# Fitting a minibinder to TraA

How does a small protein hold on to a surface where arginines and lysines lie among nonpolar side chains? Charged groups give up their water reluctantly, so a binder has to offer them partners or leave them exposed, while still fitting the shape in between.

The target is the plasmid transfer protein TraA from Yinghuangia, possibly a single domain of it: MSHAESGTDRAPLSFWRKSLMTRRSLGNARQILTDPEFLNPESIRTYTNAGRELLRDVSVDLAVGSELLRAVLKEIPVVGSNMPGGSRVRAFTIARHIDIAAEDAKSAAARMAQCYAAFLKHFAPELEAAGHKKPVPKFTFA

The starting binder has 72 residues: DYIDELRDFMTRDDLDDMLDVKVRESGGGEAAAEIREIMKSLTEDEKLQVALLAADVDMSADDVLDAVRRSR

Computed backbone of the complex, before any changes:
Amino acid sequence: MSHAESGTDRAPLSFWRKSLMTRRSLGNARQILTDPEFLNPESIRTYTNAGRELLRDVSVDLAVGSELLRAVLKEIPVVGSNMPGGSRVRAFTIARHIDIAAEDAKSAAARMAQCYAAFLKHFAPELEAAGHKKPVPKFTFA
Amino acid sequence: DYIDELRDFMTRDDLDDMLDVKVRESGGGEAAAEIREIMKSLTEDEKLQVALLAADVDMSADDVLDAVRRSR
């Protein structure tokens, strides 16, 4: 009697294409960021949210990419060494730079959210005035 | 008002990331950790107030921590 080995854990190329296709909304955020037109609070919200979402999606992609790079590199034997931990340490040392890049992308996403929060805070009087004024000015905060 | 709009815009991940940004800006070490511990006991409205403080570009992490401590 033999056990069927279901241990093929390797991600095939189609898995990578599937992940990229799941991220198709990244293109929509890029369009918003490429040609912004800041006319009102809603357009600022749309721009900052697009930047936040893009950067968070990039962060997730980089974190996954780092883990995959680490997995590949840890299987390559260190030339001239019998120490089994050397491959793992080397793989970690290399891939951690992408982990740091993923964290930087998260921080950038938070900055985009802070931009909108700062706008709301600093323009709160103008926003409240727009809610109480009968006619909307030529440049509208409504 | 704008507080309701900010509440609709902000997520829990935004709160966590904004605290991390504040710590980086100030170079401080432990303020974010203490803020996170205090936030575990806060209502959702109180958490939003902390998020607004953390989003303020004029406040340091220590300033946010002081304001959170006073609100307890």
């Amino acid at each position: 009697m033999s056990h069927a080995e279901s241990g093929t854990d390797r991600a095939p190329l189609s898995f990578w294409r599937k992940s990229l296709m799941t991220r198709r909304s990244l293109g929509n955020a890029r369009q918003i960021l490429t040609d912004p037109e800041f006319l009102n609070p809603e357009s600022i919200r749309t721009y900052t949210n697009a930047g936040r979402e893009l950067l968070r999606d990039v962060s997730v992609d980089l974190a996954v990419g780092s883990e995959l790079l680490r997995a590949v590199l840890k299987e390559i034997p260190v030339v001239g060494s019998n120490m089994p931990g050397g491959s793992r340490v080397r793989a970690f040392t290399i891939a951690r730079h992408i982990d740091i890049a993923a964290e930087d992308a998260k921080s950038a996403a938070a900055r985009m959210a802070q931009c909108y929060a700062a706008f709301l805070k600093h323009f709160a009087p103008e926003l409240e005035a727009a809610g109480h004024k009968k006619p909307v000015p030529k440049f509208t905060f409504a | 008002d704008y507080i309701d709009e900010l509440r609709d815009f902000m997520t829990r991940d935004d709160l966590d990331d904004m605290l991390d940004v504040k710590v980086r800006e100030s170079g401080g070490g432990e303020a974010a950790a203490e803020i996170r511990e205090i936030m575990k006991s806060l209502t959702e409205d109180e958490k939003l107030q902390v998020a607004l403080l953390a989003a303020d570009v004029d406040m340091s992490a220590d300033d946010v921590l002081d304001a959170v401590r006073r609100s307890r």

All structures and binding changes here are computed, and none is measured. Each trial edits the current lead, the best design so far, and is compared with it.

## The binder's first helix and other sites

What comes of changing leucine 6 to glutamate, in the binder's first helix, and alanine 55 to leucine, in its fourth? The pair is predicted to impair binding. Neither the starting design nor this variant can be placed reliably on the target, so contacts offer no explanation.

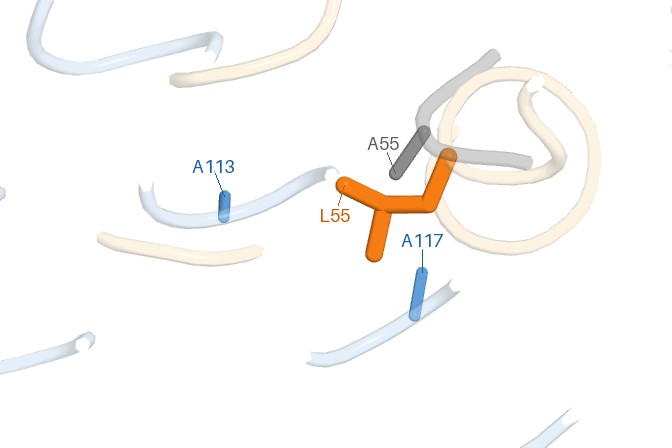
Alanine 55 to leucine near target Ala113 and Ala117, with the old binder overlaid on the new pose, the old side chain gray, the new one orange and target residues blue. The close-ups each come from a single predicted structure, whose polar contacts are dashed; the text counts only contacts that most of the models share.

How does the first helix take glutamate 5 to glycine and phenylalanine 9 to glutamine? Predicted affinity decreases. The pose remains uncertain, though glycine generally destabilizes helices and glutamine offers less nonpolar surface than phenylalanine.

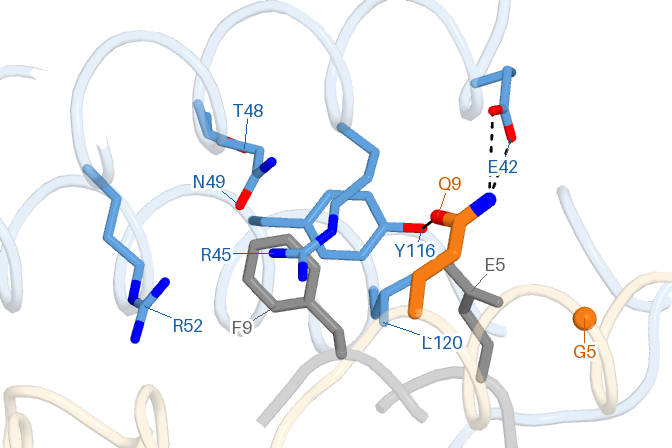
Phenylalanine 9 to glutamine and glutamate 5 to glycine, with target Arg45, Arg52, Tyr116 and Leu120.

What about tyrosine 2 to alanine, aspartate 13 to glutamate and aspartate 62 to glutamate? These edits, in the first, second and fifth helices, are predicted to be tolerated. They preserve charge and yield no dependable pose, and the starting design stays the current lead.

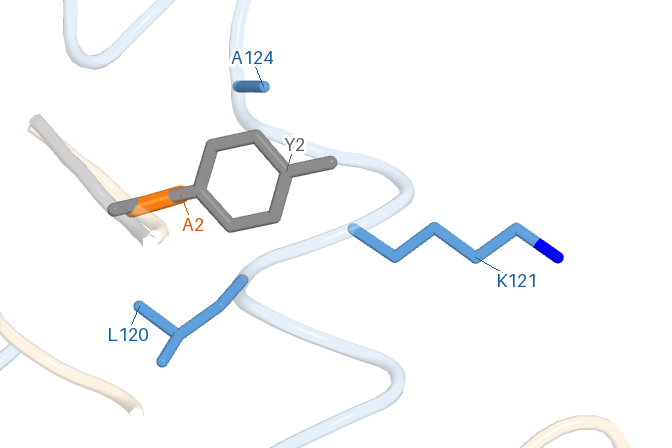
Tyrosine 2 to alanine, with target Leu120, Lys121 and Ala124.

What follows from glutamate 5 to leucine, arginine 24 to histidine and aspartate 56 to isoleucine? The modelled interaction gets weaker. Charges disappear from the first two helices and a loop, but without a settled pose the cause is unclear.

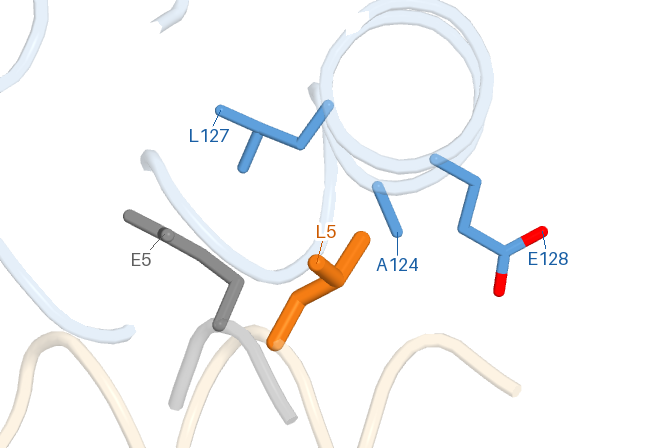
Glutamate 5 to leucine near target Ala124, Leu127 and Glu128, with the old binder overlaid on the new pose.

How do phenylalanine 9 to histidine and alanine 55 to valine fare? This variant is predicted to bind worse. Both positions have now featured in two setbacks, always alongside another edit and with no trustworthy contacts to interpret.

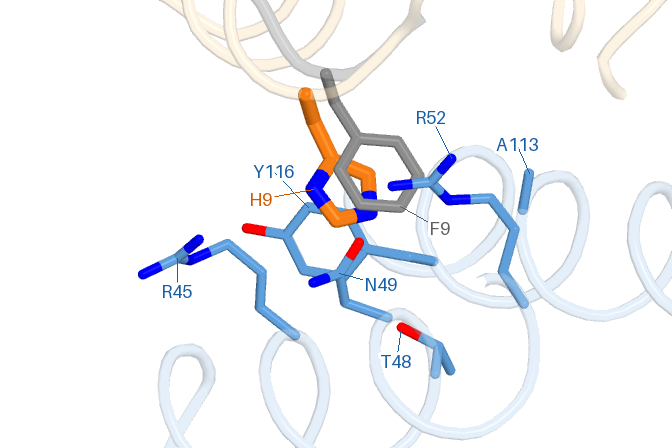
Phenylalanine 9 to histidine, with target Arg45, Arg52 and Tyr116.

## Across the binder's helical face

What happens with arginine 12 to proline, at the start of the second helix, and lysine 47 to isoleucine, in the fourth? The pair is predicted to be advantageous and gives a new current lead. The binder now has a credible pose, although neither new residue touches the target consistently. Removing positive charge may ease the approach to a basic surface, and proline often suits a helix's first turn.

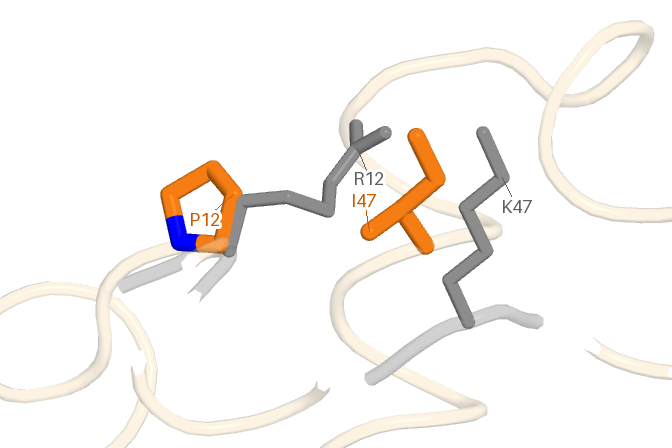
Arginine 12 to proline and lysine 47 to isoleucine, with no target residue near enough to draw.

What is the effect of glutamate 5 to aspartate, phenylalanine 9 to tryptophan and aspartate 14 to asparagine? Predicted affinity falls sharply. In the current lead, Glu5 forms a salt bridge with target Arg45 and a hydrogen bond with Tyr116. Binder Phe9 nestles among target Arg45, Asn49, Arg52, Ala113 and Tyr116, while binder Asp14 pairs with target Arg52 and Arg56. The variant has no reliable pose, and shorter reach, extra bulk or lost charge could each be responsible.

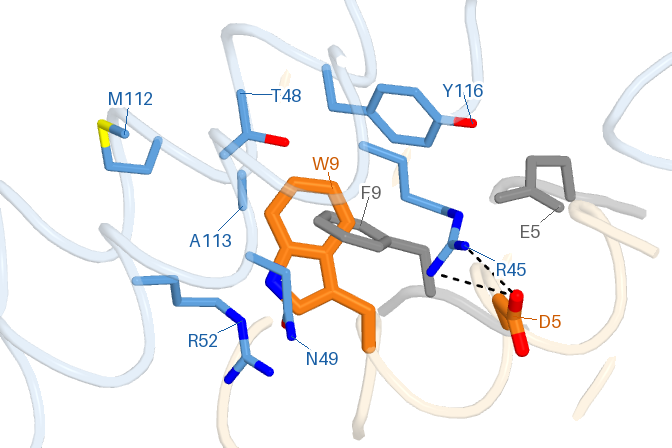
Phenylalanine 9 to tryptophan and glutamate 5 to aspartate, with target Arg45, Arg52 and Tyr116.

Where do tyrosine 2 to alanine, glutamate 25 to aspartate and leucine 52 to phenylalanine take the design? The modelled interaction gets much stronger, and all three edits are kept. Binder Leu52, in the fourth helix, has no lasting target contact, but Phe52 lies against target Leu120 and Lys121. Binder Ala2 still meets Leu120 and Ala124 but gives up tyrosine's contact with Lys121, and Asp25 preserves the salt bridge to target Arg111. The smaller Ala2 may make room for the new ring, though no variant tests this separately.

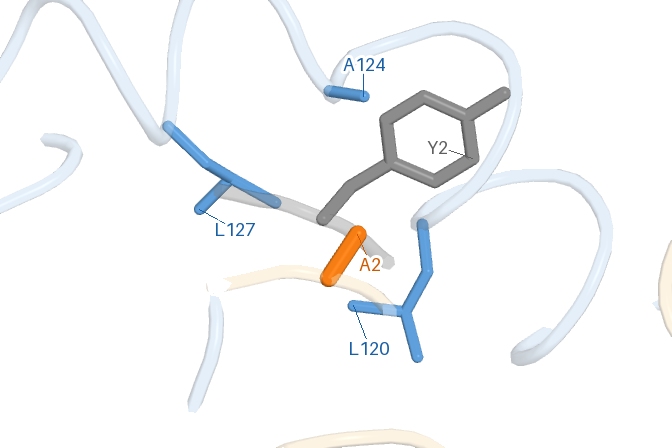
Tyrosine 2 to alanine near target Leu120, Ala124 and Leu127, with the old binder overlaid on the new pose.

What do arginine 24 to lysine and alanine 54 to leucine do? They are predicted to improve binding and join the current lead. Binder Lys24 keeps the salt bridge to target Asp104 but loses arginine's hydrogen bond to Ser107, and position 54 retains its backbone hydrogen bond to target Gln114. The new contacts lie elsewhere: binder Met10 and Pro12 reach target Lys18, and binder Leu15 reaches target Phe15. The benefit may therefore come from a slightly different seating.

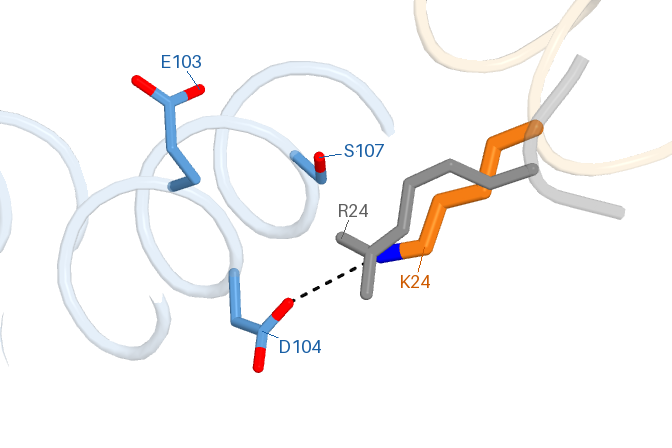
Arginine 24 to lysine, with target Glu103, Asp104 and Ser107.

## The binder's loops and second helix

How does the design respond to methionine 10 to leucine, leucine 42 to phenylalanine and leucine 53 to alanine? The edits are predicted to be tolerated, and the current lead stands. Loop positions 10 and 42 keep their hydrogen bonds to target Lys18 and Ala11. These use the binder's backbone, which may explain the latitude in side chain. Position 53 only grazes target Lys121 either way.

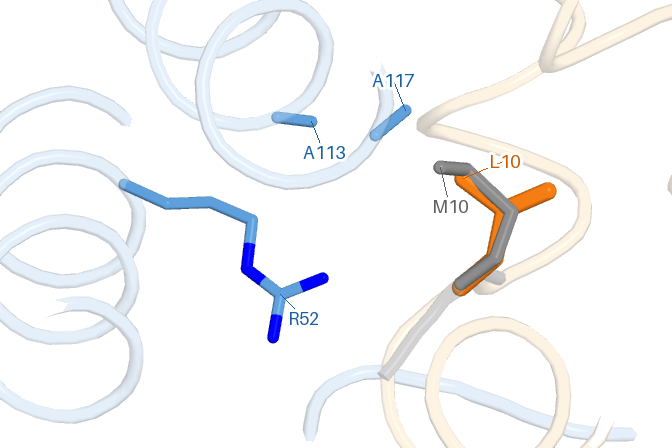
Methionine 10 to leucine, with target Arg52, Ala113 and Ala117.

And if methionine 10 to leucine and leucine 42 to phenylalanine come with aspartate 13 to glutamate? Predicted affinity is essentially unchanged. The longer Glu13 forms a salt bridge with target Arg56, which aspartate only brushes. This time, however, both loop hydrogen bonds vanish, as does binder Thr11's packing against target Lys18 and Ser19. Gain and loss may cancel, and nothing is carried forward.

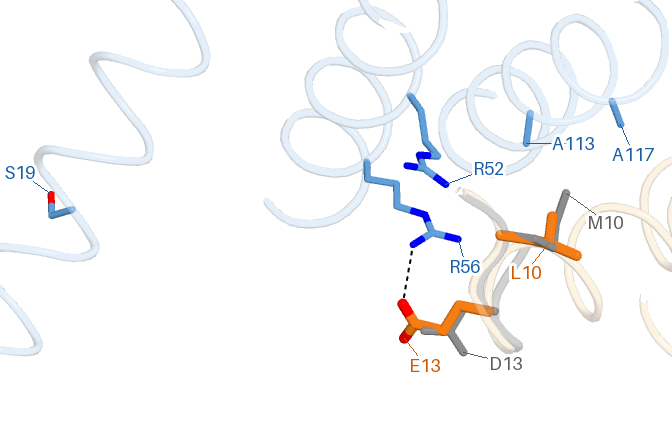
Methionine 10 to leucine and aspartate 13 to glutamate, with target Ser19, Arg52 and Arg56.

What results from aspartate 13 to methionine and leucine 15 to isoleucine? The variant is predicted to bind about as well and is not kept. Binder Met13 rests against target Arg56, while Ile15 lets go of target Phe15 and several contacts with target Lys18 disappear. Position 13 apparently needs no charge, and the lost contacts may be individually minor.

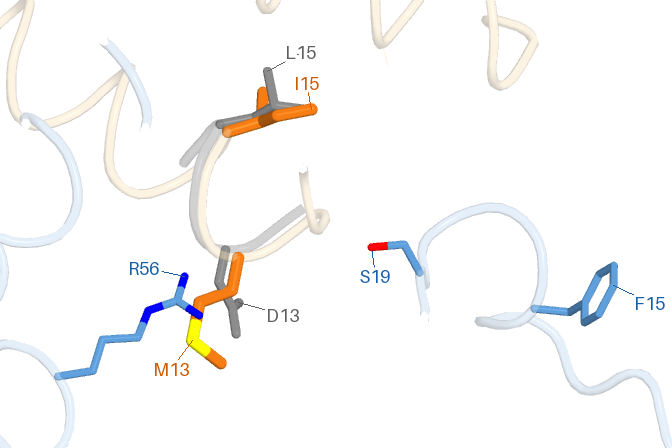
Aspartate 13 to methionine and leucine 15 to isoleucine, with target Phe15, Ser19 and Arg56.

What about alanine 2 to aspartate, aspartate 25 to phenylalanine and leucine 42 to tyrosine? Together they are predicted to be severely damaging. Binder Phe25 cannot form the salt bridge to target Arg111, and Asp2 sets a charge against nonpolar target Leu120 and Ala124. Binder Tyr42 keeps its backbone bond to target Ala11, so the other two edits seem likelier causes.

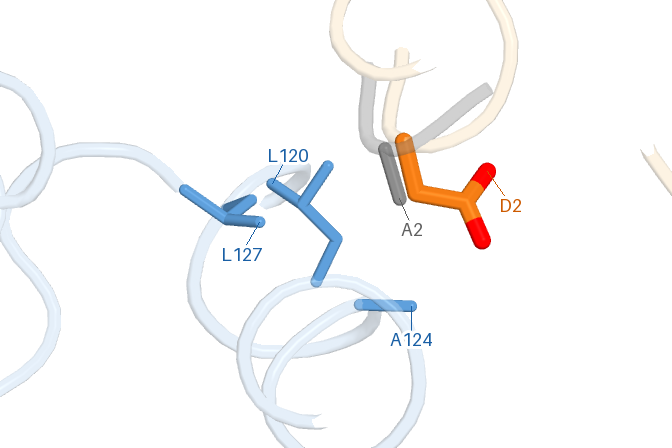
Alanine 2 to aspartate, with target Leu120, Ala124 and Leu127.

How do aspartate 14 to glutamine and leucine 42 to phenylalanine compare with the current lead? The modelled interaction gets weaker. Binder Gln14 still lies against target Arg52 and Ala113, but the salt bridges to Arg52 and Arg56 are gone. Binder Phe42 loses its backbone bond, as it does in an earlier tolerated variant, which points to the missing charge as the probable cause.

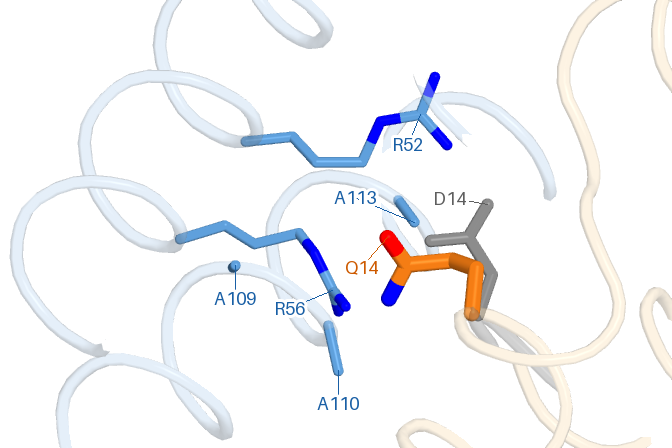
Aspartate 14 to glutamine, with target Arg52, Arg56 and Ala113.

What comes of threonine 11 to valine and methionine 18 to tyrosine? The design is predicted to bind far worse. Binder Val11 leaves target Lys18 and Ser19 for Arg52. Binder Tyr18 keeps methionine's contact with target Gln114 and adds a hydrogen bond to the backbone of Ala113. The whole pose shifts, gaining contacts at binder Glu5 but losing others with target Phe15 and Lys18. The bulky ring may pry the binder out of position, although valine could contribute.

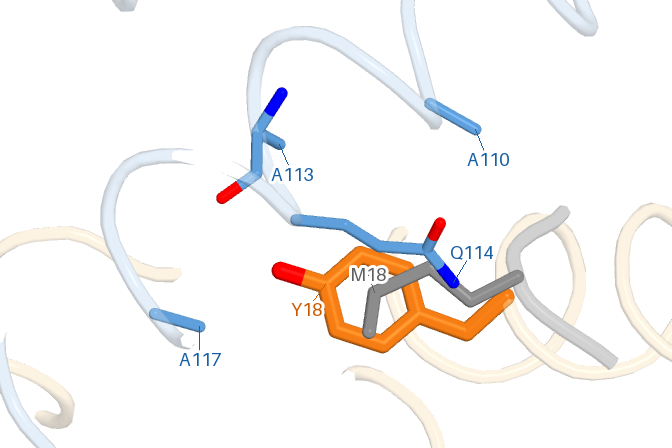
Methionine 18 to tyrosine, with target Ala110, Ala113, Gln114 and Ala117.

What is the effect of aspartate 8 to glutamate, valine 21 to leucine and lysine 40 to proline? The set is predicted to impair binding. Binder Glu8 loses a backbone hydrogen bond to target Arg45, and Leu21 trades target Ser107 for Ala110 while staying against Arg111. Binder Pro40 only skims target Arg10 and Trp16 and may distort the third helix. The contacts single out no one cause.

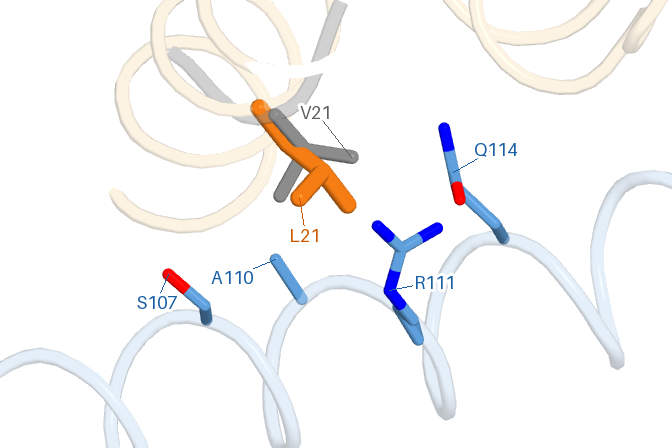
Valine 21 to leucine, with target Ser107, Ala110, Arg111 and Gln114.

## The interface as a whole

The best design comes from the ninth trial and is predicted to bind far better than the start, with a confidently modelled interface. It carries the new residues Ala2, Pro12, Lys24, Asp25, Ile47, Phe52 and Leu54.

Its sequence is: DAIDELRDFMTPDDLDDMLDVKVKDSGGGEAAAEIREIMKSLTEDEILQVAFLLADVDMSADDVLDAVRRSR

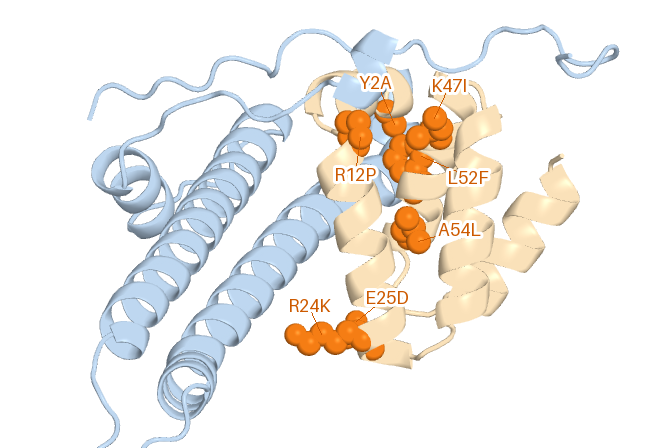
The final complex, with the target pale blue, the binder pale orange and side chains that differ from the start as orange spheres.

The predictions favor nonpolar packing bordered by matched charges. Binder Phe9 sits between target Arg45, Arg52 and Tyr116. A small Ala2, together with Leu6 and an aromatic Phe52, covers the patch around target Leu120, while binder Pro12 and Ile47 cover target Phe15 and Trp16.

Acidic side chains suit binder position 14, facing target Arg52 and Arg56, and position 25, facing Arg111. Binder Asp17 and Asp56 also meet basic target residues, and Lys24 pairs with target Asp104, though these pairings are never tested alone. Binder positions 10, 13 and 42 appear more forgiving.

Since edits always come in groups, the cautions are inferences. The predictions argue against neutralizing binder positions 14 or 25, replacing Phe9, putting a charge at position 2 or crowding position 18 with a large ring.